# An antibody Fv against a DjlA-domain protein

The target was a co-chaperone DjlA N-terminal domain-containing protein from Alphaproteobacteria: MISHQDALIYTMVMVSAADNDITDAELSAMARRVRYLPVFAGFDSERLTEVTRDCAARLGEEDGLDNTLILIRDALSKKMRETAYVFACEIVLSDGEISQEELRILELIRHRLDIDRLVGSAIERAMAARYLRPGDV

The starting Fv was: VH: EVQLVQSGAEVKKPGSSVKVSCKASGGTFSKATFSWVRQAPGQGLEWMGGISVMAGTANYAQKFQGRVTITADESTSTAYMELSSLRSEDTAVYYCARSNGILGGGALSWGQGTLVTVSS VL: NFMLTQPHSVSESPGKTVTISCTRSSGDIDDYYVYWYQQRPGSAPTTVIYRHNKRPSGVPDRFSGSIDSSSNSASLTISGLKTEDEADYYCQSKGYFSAFTVFGGGTKLTVL

Backbone model:
């Protein structure tokens, strides 16, 4: 059983790994969330690299995706699964353009964390509004 | 730009081992994933396995499990593949390939290849 | 187990367009990244398409990649065919989160 803070970090790593490249910018954004958001209160920020490496190692194993999603789901309350989905959407939207691959990964996470369909839609709409680009006005 | 330079060709006897090196330059080595792909004469590309440098873990195709060891040395920016218990059917060109994903992906860069000839 | 099926060979005249297919035997192609590699005789492979339809620097825009969900396949299209395009072409499919992968059997392109 992993901690709920580790599970939130795993969710962010998983979404970042979907693009086949974790950038320094993505790692910095992850570090900022861990440092300042209330859900990470008491988390030792020096552990972020260790937790990221542990997640990557688990994902690389045979059946690693399914087993990692089970670990995340079981470590998170229903409300914290919603927090995880917010983080996933934010990472996907933060650089402005969403690929079809990213949309499929969000759908997988929403399903596997048992996110209520209406709640998931509300989160997606809120994040789209937060990251509205000038050309879409 | 990433460049991959492999060690030179080798002639080996059956039952021995070979260790092929792949020196990377350019890019950030710690974020790379290296794959090893072989090609027997007249045959297609066959994935043998790979290593995620960040995760520190190697994964192997089932066919090679138990005979192949893939490692990476961050201090020299070099990936290695060692194949043991060589047989004549292991005669092939061995390629390293690199991607930037922590789980690997397809290759973005390829080494020049290393011919390993196994003959009695 | 799943396989990537490519035609063994294709041929076409210079200046024309050729399409090489890569059909996945199981699993939805839309859940995988697809890569295409060119290998000229006696040379190492080079990447011509990554992540479905993206070209590395230096690859001409006459090379393009696509996905067709209805046939569960990926395609490499080469327009304005040139004699230097004569090579073997391999597809590769990899799950977004899997360290494991497989190559297609390869397609020999002949330019007549």

The site comprised a helical surface, including target M14, A56, L59, L65 and I105, and the acidic target loops A18–I22 and E61–E62. Heavy I102 and L103 lay against target A56, light F97 occupied the patch around target M14, and light R51 paired with target D19. Numbering runs sequentially along each chain, following no antibody scheme.

All structures and outcomes here were computed, and none was measured at the bench. Each variant was compared with its parent, the best design up to that point.

## The charged rim

Light D30E/Y96H decreased predicted affinity. In the parent, light D30 in CDR-L1 made a backbone hydrogen bond to target R104, and light Y96 in CDR-L3 rested on target E101. The variant could not be placed reliably, so neither the longer acid nor the smaller ring could be blamed.

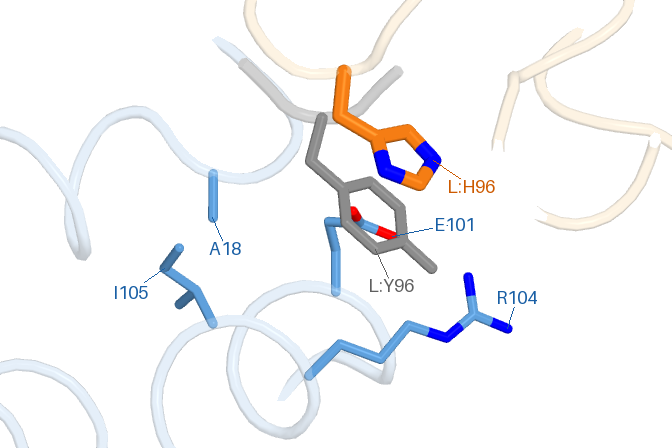
Light Y96H near target A18, E101, R104 and I105, with the old side chain gray, the new one orange and target residues blue. Throughout, dashed lines are the polar contacts of just the one model drawn; a bond that most other predictions lack is treated as absent in the text.

With heavy K31T and light F100P, computed binding went down, and no dependable structure emerged. Threonine could not keep the salt bridge from heavy K31 in CDR-H1 to target D24. Proline removed the ring lying on target E61 and may have distorted CDR-L3.

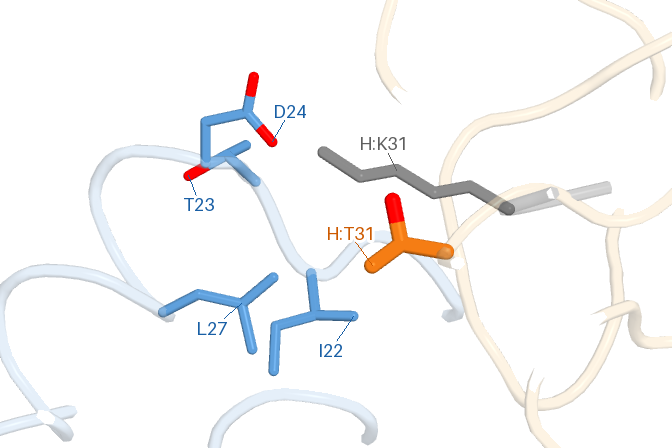
Heavy K31T beside target I22, T23, D24 and L27.

## The helical face

Heavy L103V with light D30R strengthened the modelled interaction, and this variant became the parent. In CDR-H3, leucine had touched target A56 and L59, whereas the shorter valine met L59 and G60. Light F97 gained target A17 and L59, while light A99 lost its packing on target G60. The new arginine sat near target R104, a like charge, so better hydrophobic seating seemed the likelier explanation, though neither mutation was tested alone.

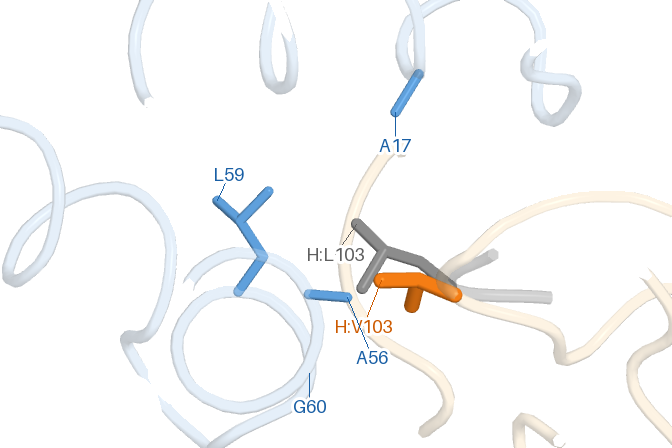
Heavy L103V among target A17, A56, L59 and G60.

Heavy M54F with light Y96E increased predicted affinity greatly, and both were carried forward. The CDR-H2 phenylalanine kept methionine's backbone hydrogen bond to target R53 and spread its ring over T52, R53 and A56 of that helix. Light E96 lay against target A18 and I105, where tyrosine had contacted target E101.

Light R51 now formed a salt bridge with target E101, heavy K31 bonded to the backbone of target I22, and heavy V103 reached target A56. Light R30 no longer sat close to target R104, although light Y33 lost its bond to the target A18 backbone. The gain could not be divided between the mutations.

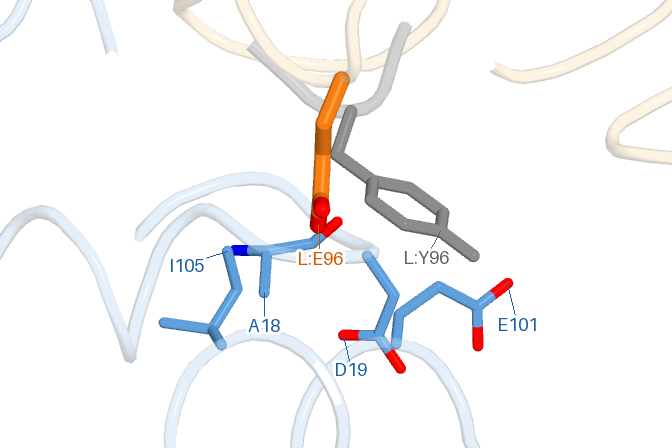
Light Y96E with target A18, D19, E101 and I105.

## CDR-L3 along the acidic loop

Light S98R/F100M sent computed binding sharply down. Light S98 had hydrogen-bonded to the backbone of target E61, and light F100 had covered target E61 and E62. Arginine might seem suited to those acids, but a small hydroxyl and a flat ring may have mattered more than charge. The new contacts were uncertain.

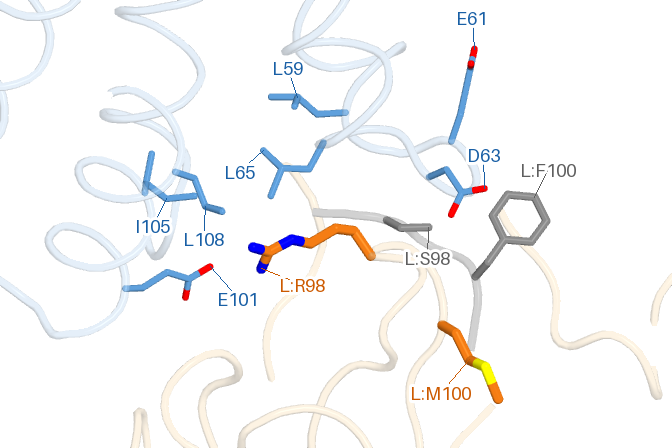
Light S98R/F100M near target L59, E61, D63 and L65.

Light S98K/F100W was expected to hurt badly and gave no trustworthy pose. Keeping an aromatic at light 100 was therefore insufficient. Lysine may have sacrificed the serine's bond, or tryptophan may have been too broad.

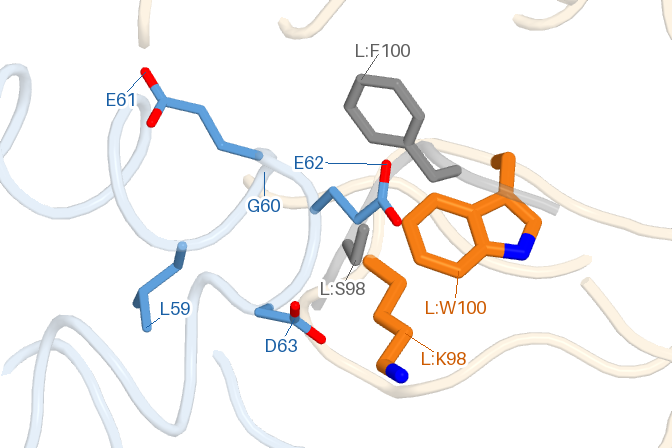
Light S98K/F100W along target L59 through D63.

## CDR-H3 and CDR-L2

Heavy V53L/V103P made the modelled interaction much weaker, with no clear binding geometry. Heavy V53 in CDR-H2 had no consistent target contact, so any effect there was probably indirect. Heavy V103 had rested on target A56, and proline could have bent CDR-H3 away.

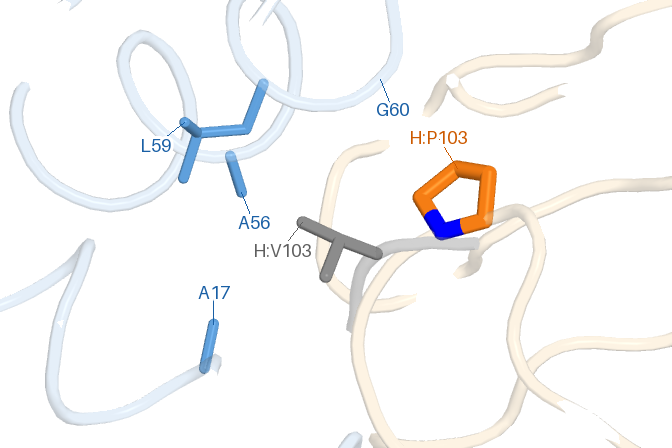
Heavy V103P facing target A17, A56, L59 and G60.

For heavy V103S with light H52N, predicted affinity fell steeply. Serine offered a hydroxyl where valine's methyl groups had suited target A56, while light H52 in CDR-L2 had lacked a steady partner. Lost nonpolar packing was plausible, but the complex was too uncertain to show it.

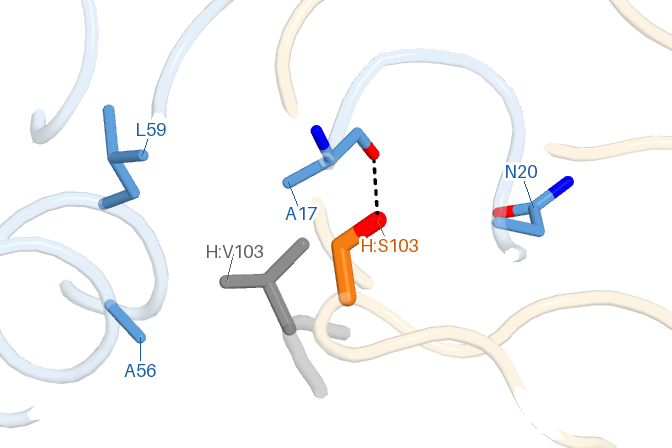
Heavy V103S near target A17, N20, A56 and L59.

Heavy N59E with light R51N was predicted to be very harmful. Light R51 had lain against target D19 and E101, pairing with the latter, which a short, neutral asparagine could hardly reproduce. Heavy N59 had only grazed target G60 and E61, where another acid risked repulsion. No reliable structure was available to check either idea.

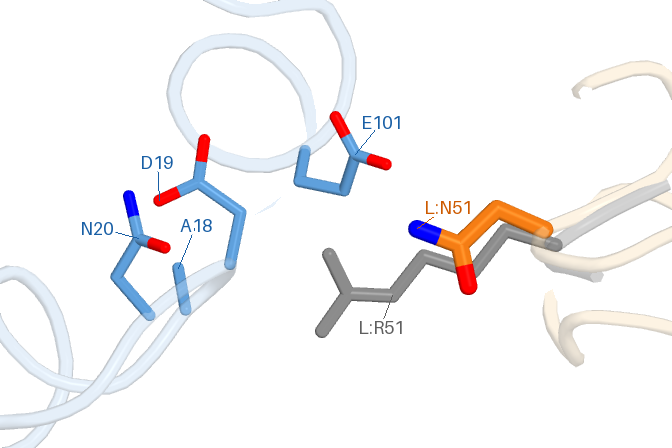
Light R51N overlaid on the parent's pose, with target A18, D19, N20 and E101.

Heavy G101S/V103P lowered computed binding greatly and left the Fv's placement unresolved. Heavy G101 had made a backbone hydrogen bond to target D21, and heavy V103 had contacted target A56. Removing glycine and adding proline both restricted the backbone, perhaps excluding the shape CDR-H3 needed.

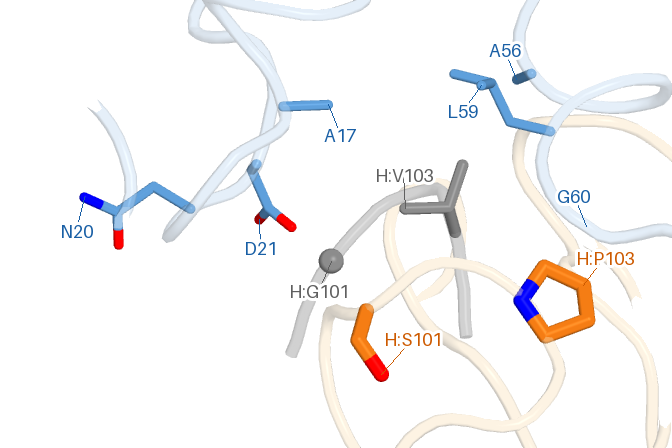
Heavy G101S/V103P on the parent's pose, near target N20, D21, A56 and L59.

## CDR-H2 and CDR-L3 around the hydrophobic patch

With heavy T57W and light F97Y, the modelled interaction became far weaker and its geometry unclear. Light F97 had nestled among target M14, A17, A18, L59, L65 and I105, a poor environment for tyrosine's hydroxyl. Heavy T57 had sat against target A57, where tryptophan may not have fitted.

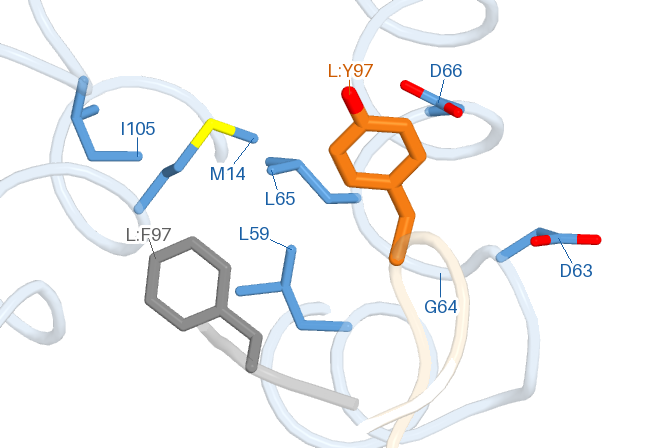
Light F97Y superposed on the parent's pose, with target M14, L59, L65 and I105.

Heavy A55W with light E96F caused a large decrease in predicted affinity. Heavy A55 had fitted against target A56 and A57, and light E96 against target A18 and I105. Crowding by tryptophan seemed possible, but without a credible pose its effect could not be separated from that of restoring a ring at light 96.

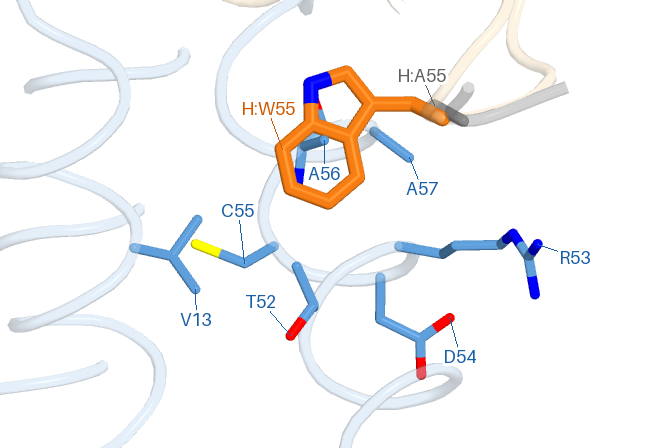
Heavy A55W laid onto the parent's pose, beside target T52 through A57.

Light A99Q was expected to help, and it joined the parent. Like alanine, glutamine made a main-chain hydrogen bond with the backbone of target G60. The differences appeared elsewhere: the backbones of heavy I102 and V103 gained bonds to target N20, the valine also packed against it, and light E96 left target A18. The benefit belonged to this mutation, though its local contacts did not explain it.

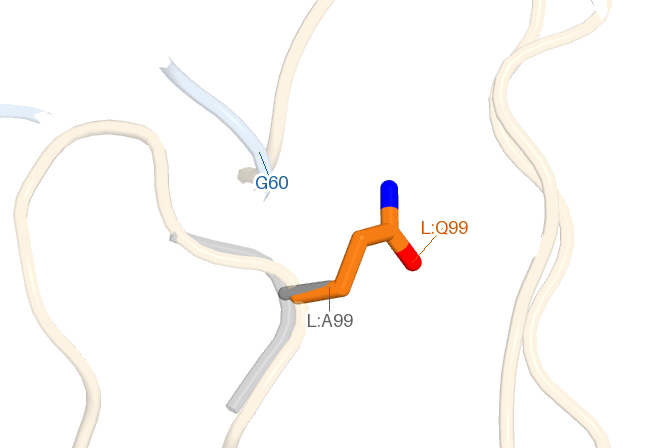
Light A99Q next to target G60.

Light R51K/F97R weakened the modelled interaction severely. Lysine kept the bond to the target D19 backbone but lost the bond to target N20 and the salt bridge to target E101. Light R97 abandoned the hydrophobic patch for target D63, presumably because burying its charge was costly. Light Y33 gained packing on target E101, but heavy V103 released target N20 and heavy K31 lost its bond to target I22.

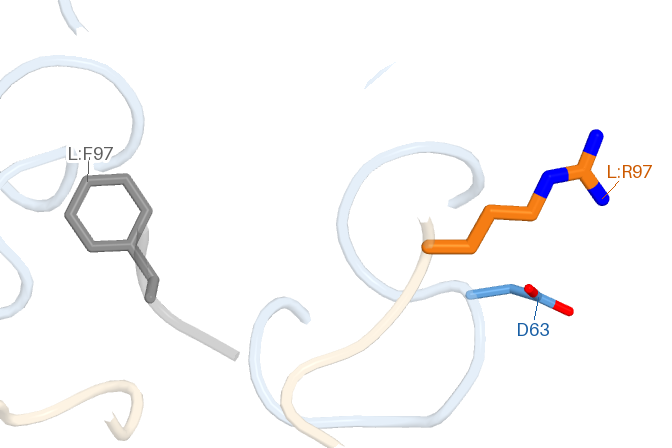
Light F97R near target D63, with the parent laid onto the variant's pose.

## The CDR3 loops and their backbones

Light K94H was predicted to be strongly harmful. This CDR-L3 lysine had no persistent target contact, and the variant could not be positioned with confidence, so contacts offered no explanation. It may have supported the loop's shape.

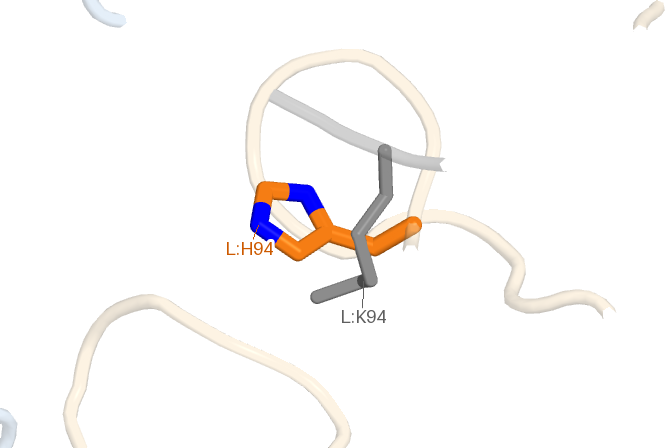
Light K94H, with no target residue near enough to draw.

Heavy V103P alone drove computed binding far down. Valine had touched target N20, A56 and L59 and bonded to N20 through its backbone. Proline lacks an amide hydrogen and constrains the chain, either of which could have mattered. No dependable pose resulted, but proline by itself could have accounted for the losses in the earlier pairs containing it.

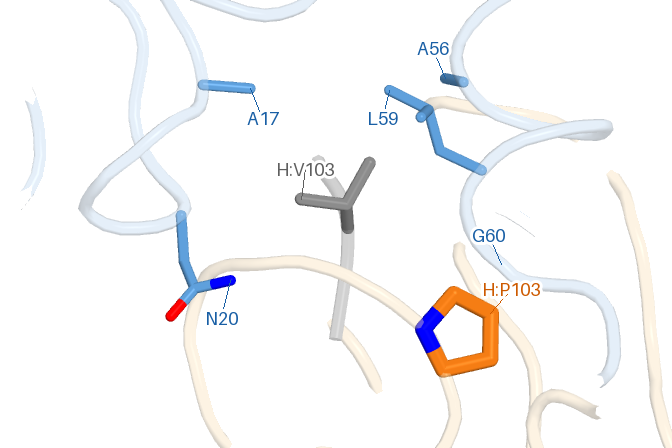
Heavy V103P on the parent's pose, among target A17, N20, A56, L59 and G60.

With heavy G105R, predicted affinity decreased greatly. Glycine had merely brushed target N20, while arginine packed against it and bonded to the target A17 backbone. Heavy I102 gained target A56, but heavy F54 lost it, and heavy I102 and V103 lost their backbone bonds to target N20. The long side chain apparently displaced better contacts than it made.

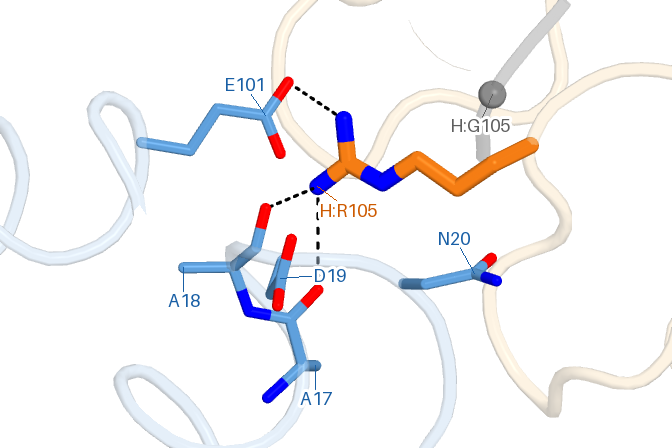
Heavy G105R beside target A17 through N20 and E101.

## The interface as a whole

The best design carried heavy M54F/L103V and light D30R/Y96E/A99Q, and its predicted binding was far stronger than at the start: VH: EVQLVQSGAEVKKPGSSVKVSCKASGGTFSKATFSWVRQAPGQGLEWMGGISVFAGTANYAQKFQGRVTITADESTSTAYMELSSLRSEDTAVYYCARSNGIVGGGALSWGQGTLVTVSS VL: NFMLTQPHSVSESPGKTVTISCTRSSGDIRDYYVYWYQQRPGSAPTTVIYRHNKRPSGVPDRFSGSIDSSSNSASLTISGLKTEDEADYYCQSKGEFSQFTVFGGGTKLTVL

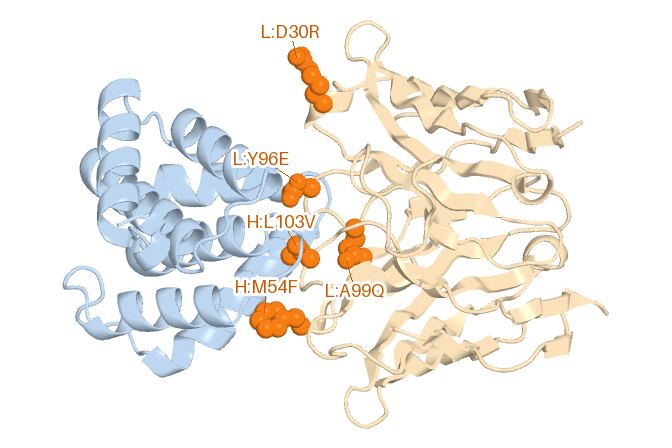
The final complex, with the target pale blue, the binder pale orange and side chains differing from the start as orange spheres.

The predictions favored closely fitted nonpolar groups on the helices: phenylalanine at light 97 in the target M14/L59/L65/I105 patch, phenylalanine at heavy 54 over target T52, R53 and A56, valine at heavy 103, and small residues at heavy 55 and 57. Most of these preferences came from paired mutations and remained inferences.

On the target's loops, they favored hydrogen bonds involving the backbone: heavy I102 and V103 with target N20, heavy K31 with target I22, light S98 with target E61, and light Q99 with target G60. Light F100 covered the adjacent glutamates. Matching charges completed the modelled rim, with light R51 and K54 at target E101 and light D31 at target R104.

The clearest things to avoid were proline at heavy 103, arginine at heavy 105 and histidine at light 94, each predicted to be very harmful alone. Paired variants also argued against polar groups at light 97, long cations at light 98, tryptophan at heavy 55 or 57, and replacing light R51.